# Shaping a minibinder against a MarR family regulator

A tryptophan near the N-terminus is the most distinctive residue of this site, its broad indole ring projecting from a helix. The target is a DNA-binding MarR family transcriptional regulator, and the binder is a 79-residue helical miniprotein.

Target sequence: MDTVVWDRVVTLHGMVSQRLAKEMQRRHGIGMSEYQALCQLVHADDGELRMQELAELVGLNQSSVSRLVARLESAGLTQRDLCPKDRRGVYTVITEQGRALHAKAEPTYRKAVTEALNEAAADNRLTEFVAELRA

Starting binder: SEEEEEEEEIRAELQRAFETASRSKNATAEDYRELVRLSFILLFKALFGEFFGASPREASAKRREALRRLRELVERLRQ

Predicted starting complex, target first:
């Protein structure tokens, strides 16, 4: 019973995560860490966060968030603070391109999760778990 | 990728929690329901919280709280 419960949680998570990651990469060329970082920046004051704040909000350690930010910068989705003279520390700032990508990616995210959960709900092993997740 | 690393760390901690519960003489049905609920927050809702009605900041806070509660639960079950 106990190992069956965990195995079913893992199966459900894999179904949702694999579909979501696949659709995000295919349609928008980004991973889920990129999407979550853009979400945090969109909701941040002036679209900016310190590296440490971003790491805490997305749940990554400092080296991982540094690599993430480098990828976002390379893709033009964020930039470093261009006026450091009057500011303390280094900020990651979402660009207009980053805001546009987030806006396009949000419906992809919602659709992929909904479709994966609908597919999982048809599996008798997962039906109750999907119902509980949606509650 | 960072997504794979984060998922593996969360999954490993959750797997260990379920193993601890399976070996505990004191684990109750409610403890298992809590483990499942925390798994959903840590794997699904905290990572995808915007979809499930939480702002990105609320989702991050829920994930941190869920980790704290998971660790407290495991410590209690080891006693």
């Amino acid at each position: 019973m106990d190992t069956v419960v965990w195995d079913r949680v893992v199966t459900l998570h894999g179904m949702v995560s694999q579909r979501l990651a696949k659709e995000m990469q295919r349609r928008h060329g980004i991973g889920m860490s990129e999407y979550q970082a853009l979400c945090q920046l969109v909701h941040a004051d002036d679209g900016e966060l310190r590296m440490q704040e971003l790491a805490e909000l997305v749940g990554l350690n400092q080296s991982s968030v540094s690599r993430l930010v480098a990828r976002l910068e390379s893709a033009g989705l964020t930039q470093r603070d261009l006026c450091p003279k009057d500011r303390r520390g280094v900020y990651t700032v979402i660009t207009e391109q980053g805001r546009a990508l987030h806006a396009k990616a949000e419906p992809t995210y919602r659709k992929a999760v909904t479709e994966a959960l609908n597919e999982a709900a048809a599996d008798n092993r997962l039906t109750e778990f999907v119902a509980e997740l949606r509650a | 990728s960072e997504e794979e690393e984060e998922e593996e760390e969360i999954r490993a901690e959750l797997q260990r929690a379920f193993e601890t519960a399976s070996r505990s003489k004191n684990a109750t049905a409610e403890d298992y329901r809590e483990l499942v609920r925390l798994s959903f927050i840590l794997l699904f809702k905290a990572l995808f919280g915007e979809f499930f009605g939480a702002s990105p900041r609320e989702a991050s806070a829920k994930r941190r709280e869920a980790l704290r509660r998971l660790r407290e639960l495991v410590e209690r079950l080891r006693q």

All structures and binding outcomes here come from computation, not measurement. Each candidate alters the binder and is compared with the working design, the best one so far.

## 1. K45M

Binder Lys45, in helix 2, has no lasting contact with the target. With methionine there, predicted affinity is much lower. Met45 finds no partner either, and binder Tyr32 loses its hydrogen bond to target Asp2, but the contacts don't explain so large a drop.

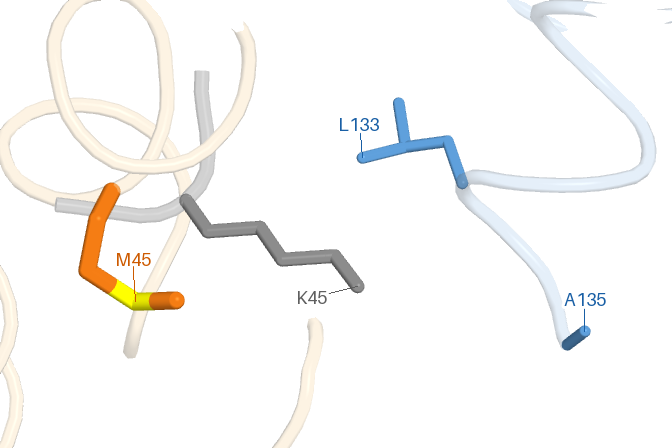
K45M near target Leu133 and Ala135, with the old side chain gray, the new one orange and target residues blue. Each close-up shows one of several predicted models, with close polar atoms joined by dashes; some don't hold up in repeat predictions, and the text doesn't count them.

## 2. F40T

Phe40, in binder helix 2, rests against target Phe129, Glu132 and Leu133. Threonine is predicted to be deleterious. It only grazes Leu133, and is probably too short and polar to cover this largely greasy patch.

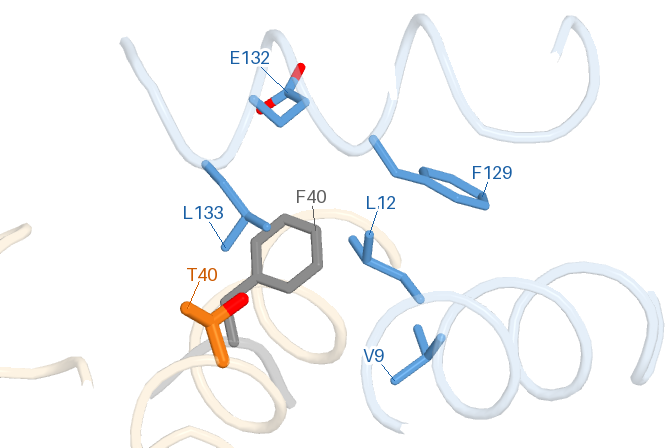
F40T with target Phe129, Glu132 and Leu133.

## 3. R57E

In helix 3, binder Arg57 lies against target Leu57. Reversing its charge weakens the modelled interaction. Glutamate leaves the leucine and just brushes target Gln40, perhaps lacking the reach of arginine's long chain.

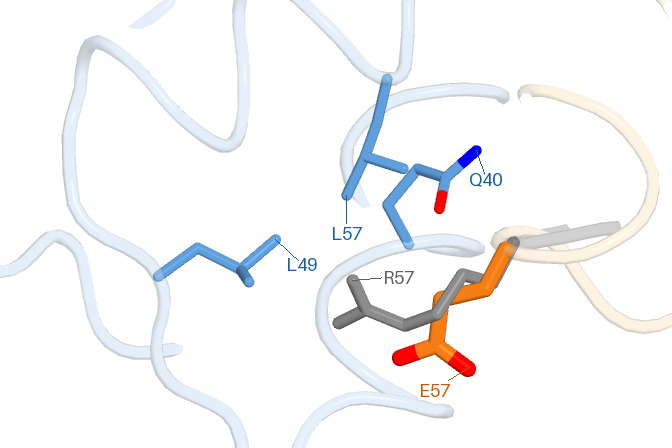
R57E with target Gln40 and Leu57.

## 4. E50Q

Binder Glu50 sits in a loop, close to the like charge of target Glu106. Glutamine is predicted to be neutral. It removes that pairing, hydrogen-bonds to target Tyr35 and touches target Tyr109, yet these apparent gains bring no net benefit. Glu50 stays.

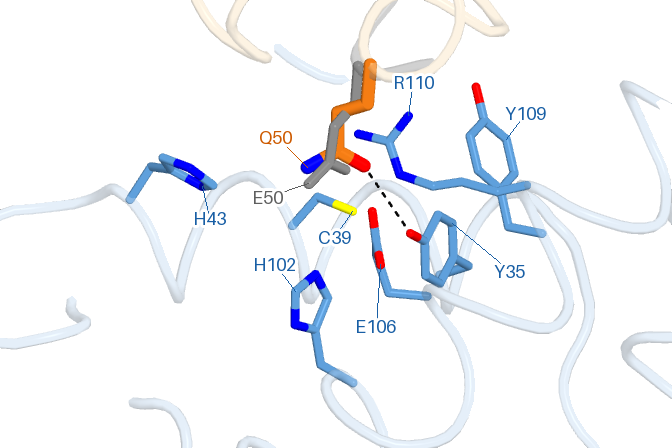
E50Q with target Tyr35, Glu106 and Tyr109.

## 5. E4T

Glu4, in the binder's N-terminal loop, makes no persistent target contact. Predicted affinity is higher with threonine, and the change is kept. Thr4 hydrogen-bonds to the backbone of target Gly59 and nestles against target Leu60. Its hydroxyl and methyl seem to suit this loop, even though binder Glu2 loses its salt bridges.

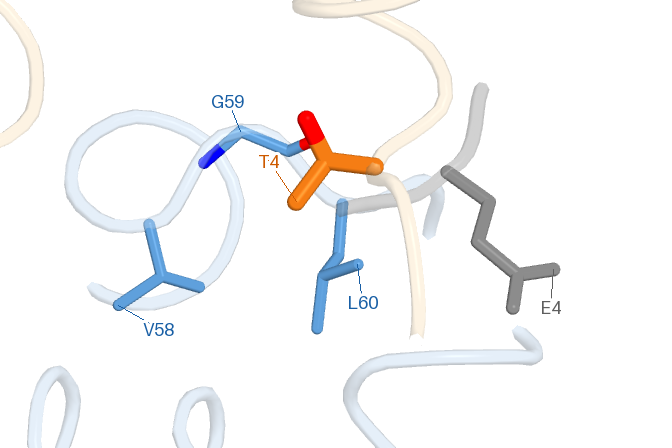
E4T with target Gly59 and Leu60, the old binder laid onto the new pose.

## 6. F44Y

From helix 2, binder Phe44 reaches in among target Leu12, His13, Val16 and Leu133. Adding a hydroxyl is predicted to be very harmful. Tyr44 hydrogen-bonds to the His13 backbone but loses the leucines and valine, suggesting that a polar tip displaces the ring from its hydrophobic seat.

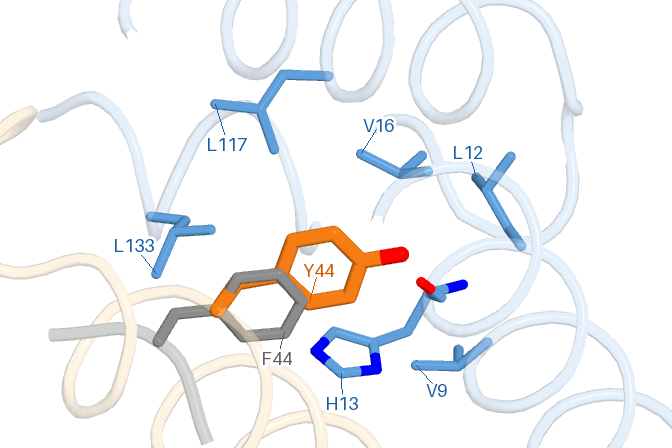
F44Y with target Leu12, His13, Val16 and Leu133.

## 7. F44E

The same Phe44, in its mostly nonpolar pocket, now becomes glutamate. Predicted binding is far weaker. Glu44 only skims target His13 and Tyr109. As with tyrosine, polarity appears unwelcome, and here the ring is gone too.

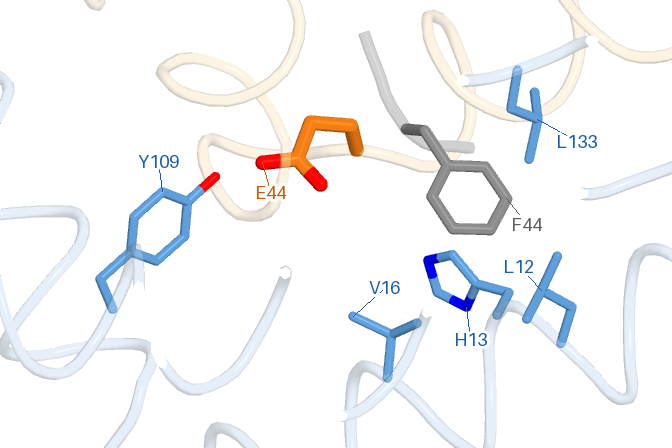
F44E with target His13, Val16, Tyr109 and Leu133.

## 8. F40Y

Tyrosine replaces binder Phe40 over target Phe129, Glu132 and Leu133. The change is predicted to be harmless, but no better, so it is not kept. Tyr40 preserves the packing and hydrogen-bonds to Glu132, which presumably lets this patch accommodate a hydroxyl.

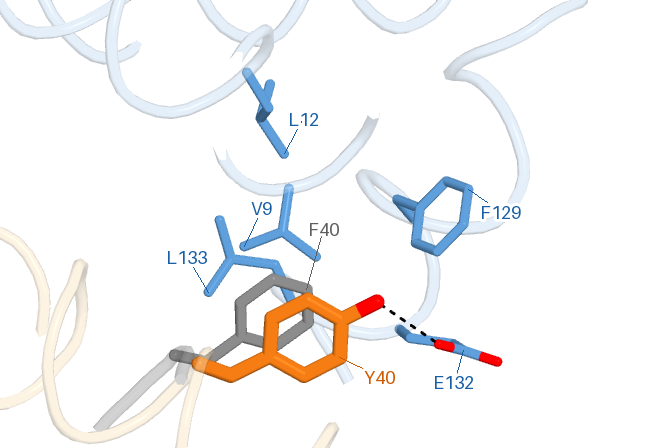
F40Y with target Phe129, Glu132 and Leu133.

## 9. F18W

Binder Phe18, in helix 1, leans on target Val5 and Trp6. With tryptophan the modelled interaction gets stronger, and Trp18 joins the working design. Its partners are the same, but the larger ring may cover them better. Elsewhere, binder Lys45 now touches target Leu133.

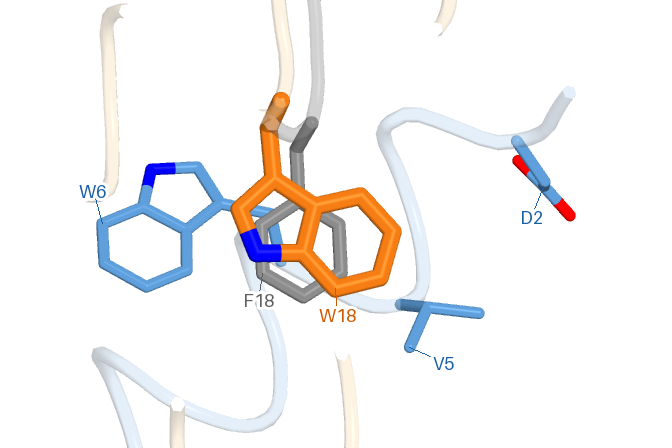
F18W with target Val5 and Trp6.

## 10. E6L

Early in helix 1, binder Glu6 lies against target Gly59, with a hydrogen bond between their backbones. Leucine is predicted to be beneficial and is carried forward. Leu6 still contacts Gly59, though without that bond, while binder Glu7 gains a hydrogen bond to target Ser17. A nonpolar side chain may sit more comfortably on glycine than a charged one.

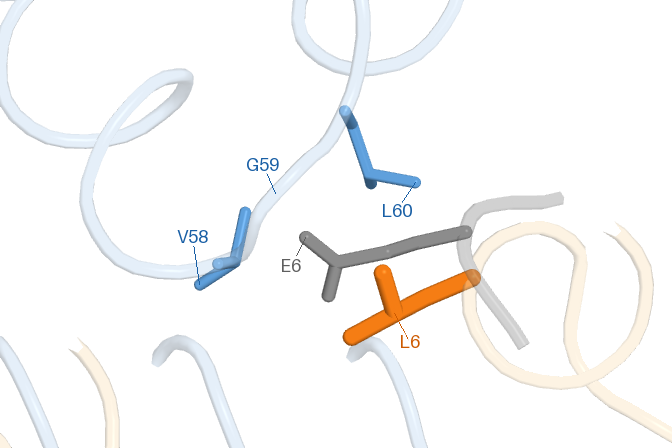
E6L with target Val58, Gly59 and Leu60, the old binder laid onto the new pose.

## 11. E5D

Neighboring binder Glu5 touches target Leu60, hydrogen-bonds to Ser64 and forms a salt bridge with Arg67. Shortening it to aspartate lowers predicted affinity. Only the Leu60 contact survives, so the carboxylate probably needs glutamate's extra carbon to reach its polar partners.

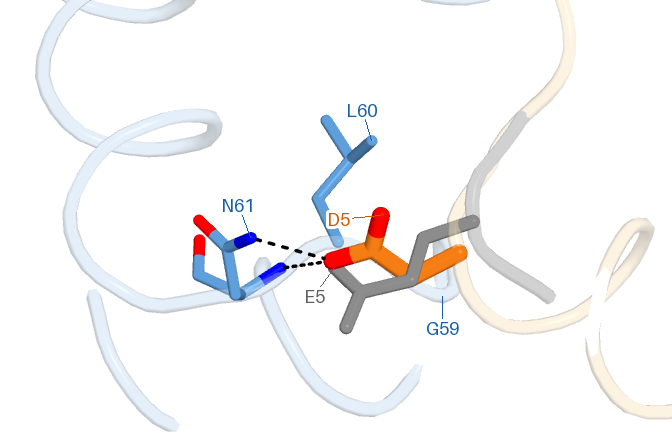
E5D with target Gly59, Leu60 and Asn61, the old binder laid onto the new pose.

## 12. F52R

Phe52, in the binder loop after helix 2, covers target Leu133. Arginine is predicted to be strongly deleterious. The binder shifts, and Arg52 hydrogen-bonds to the backbone of target Leu133 and Ala135. Those bonds seem a poor trade for a ring against leucine.

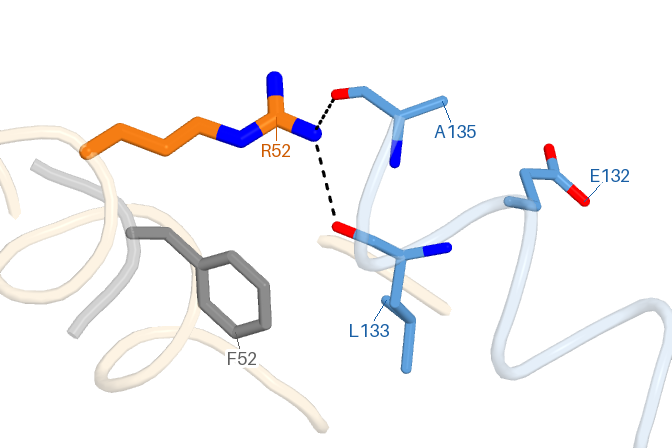
F52R with target Leu133 and Ala135.

## 13. L43A/F51R

Binder Leu43, in helix 2, contacts target Trp6 and His13, while loop residue Phe51 lies across target Val113, Thr114 and Leu117. With both changed, predicted binding is much weaker. No reliable bound arrangement emerges. Shrinking one hydrophobic side chain and charging another could each hurt, and their effects cannot be separated.

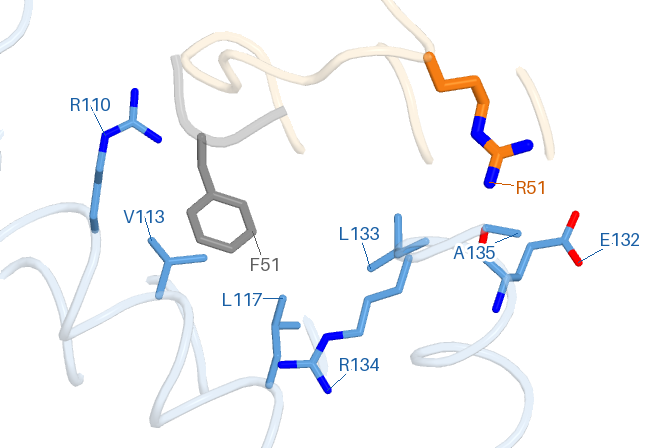
F51R with target Val113 and Leu117, the variant laid onto the earlier design's pose.

## 14. E50F/F52R

Binder Glu50 by now hydrogen-bonds to target Tyr35 and touches Tyr109, still near Glu106; binder Phe52 covers target Leu133. The pair of changes is predicted to be very harmful. Phe50 meets target Cys39 and Tyr109, while Arg52 scarcely reaches target Arg134 and Ala135. F52R alone could account for the drop, leaving the worth of Phe50 unknown.

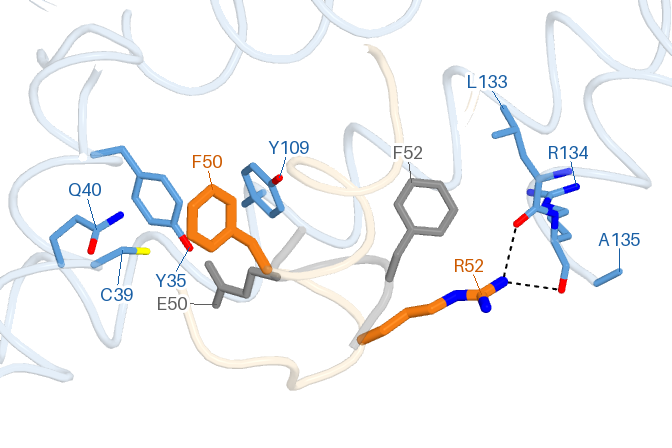
E50F/F52R with target Tyr35, Cys39, Tyr109, Leu133 and Arg134.

## 15. L47E

Leu47, in binder helix 2, rests on target His13. Predicted affinity is about the same with glutamate, so the working design stands. Glu47 keeps the contact and adds a hydrogen bond to the histidine, possibly offset as binder Glu7 loses target His13 and Ser17.

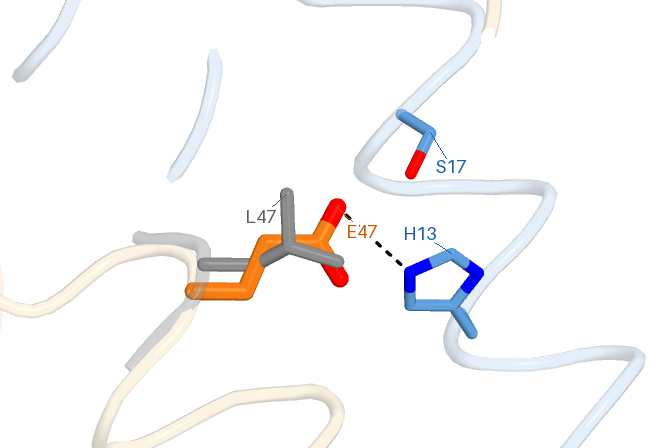
L47E with target His13 and Ser17.

## 16. R63T

Binder Arg63, in helix 3, hydrogen-bonds to the backbone of target Glu56 and Leu57. The modelled interaction gets weaker with threonine. Thr63 holds no target contact, most likely because it cannot span the gap to those carbonyls.

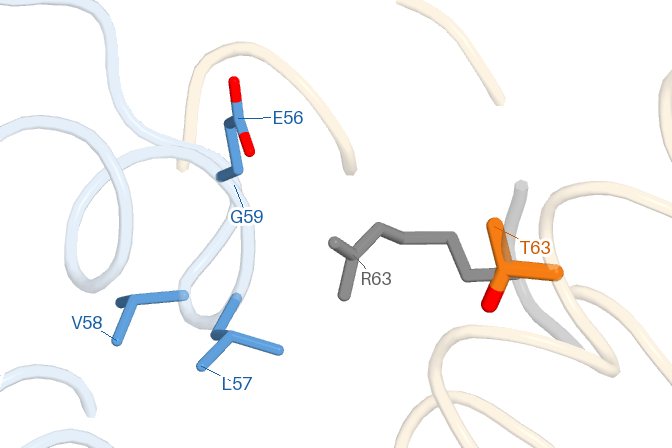
R63T with target Glu56 and Leu57.

## 17. F40L/L47E

Binder Phe40 currently contacts target Val9, Phe129, Glu132 and Leu133, and binder Leu47 rests on target His13. Together the changes are predicted to be helpful, and both are kept. Leu40 lies against Phe129 and Glu132, and Glu47 hydrogen-bonds to His13.

Since L47E alone was neutral on the same working design, Leu40 appears to make the difference, at least alongside Glu47. Leucine may fit better than a ring while keeping the nonpolar bulk that threonine lacks, though the contacts don't establish this.

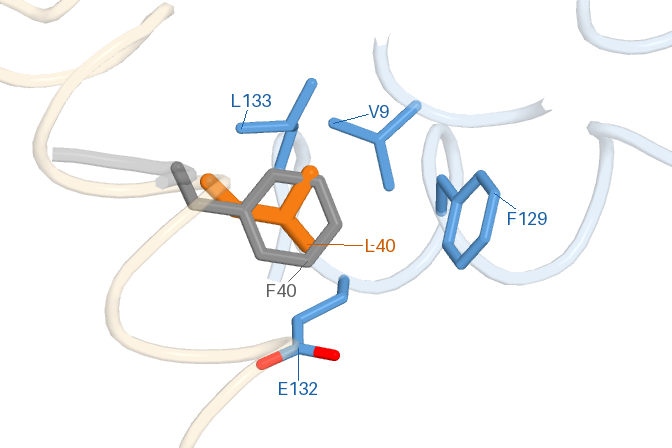
F40L with target Val9, Phe129, Glu132 and Leu133.

## The resulting design

Candidate 17 is the best overall, carrying E4T/E6L/F18W/F40L/L47E. Its predicted binding is much stronger than the starting binder's, and its interface is modelled with confidence.

Final binder: SEETELEEEIRAELQRAWETASRSKNATAEDYRELVRLSLILLFKAEFGEFFGASPREASAKRREALRRLRELVERLRQ

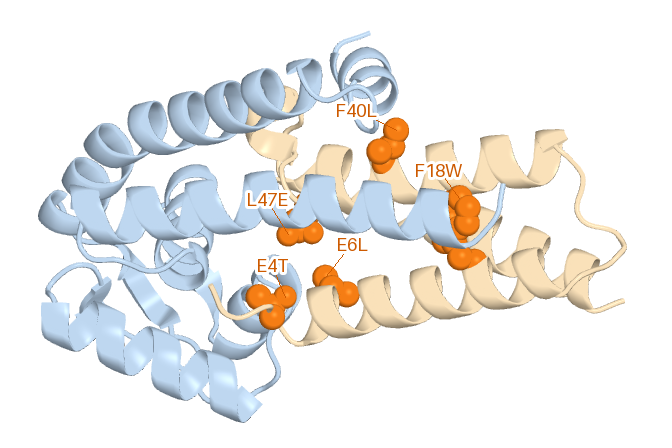
The whole final complex, with the target pale blue, the binder pale orange and side chains that differ from the start as orange spheres.

## What this target wants

The predictions favor a hydrophobic center. Binder Phe44 sits among target Leu12, His13, Val16 and Leu133, and binder Phe52 covers that same Leu133. Binder Leu43 and Phe51 also look worth keeping, although they were only changed together. Binder position 40 needs a sizeable, mostly nonpolar side chain against target Phe129, and position 18 does better with tryptophan than phenylalanine against target Val5 and Trp6.

Around target Gly59 and Leu60, the predictions favor binder Thr4, Leu6 and the full length of Glu5. Binder Lys45, Arg57 and Arg63 each outperform the one replacement tried, though none of the arginine contacts is steady in the final model. Position 47 accepts leucine or glutamate beside target His13, and position 50 accepts glutamate or glutamine.

Avoid polar groups at binder position 44, arginine at 52, and shorter polar side chains at 5, 40 and 63. Above all, avoid trading hydrophobic packing for a hydrogen bond: both Tyr44 and Arg52 make that trade, and both are predicted to bind far more weakly.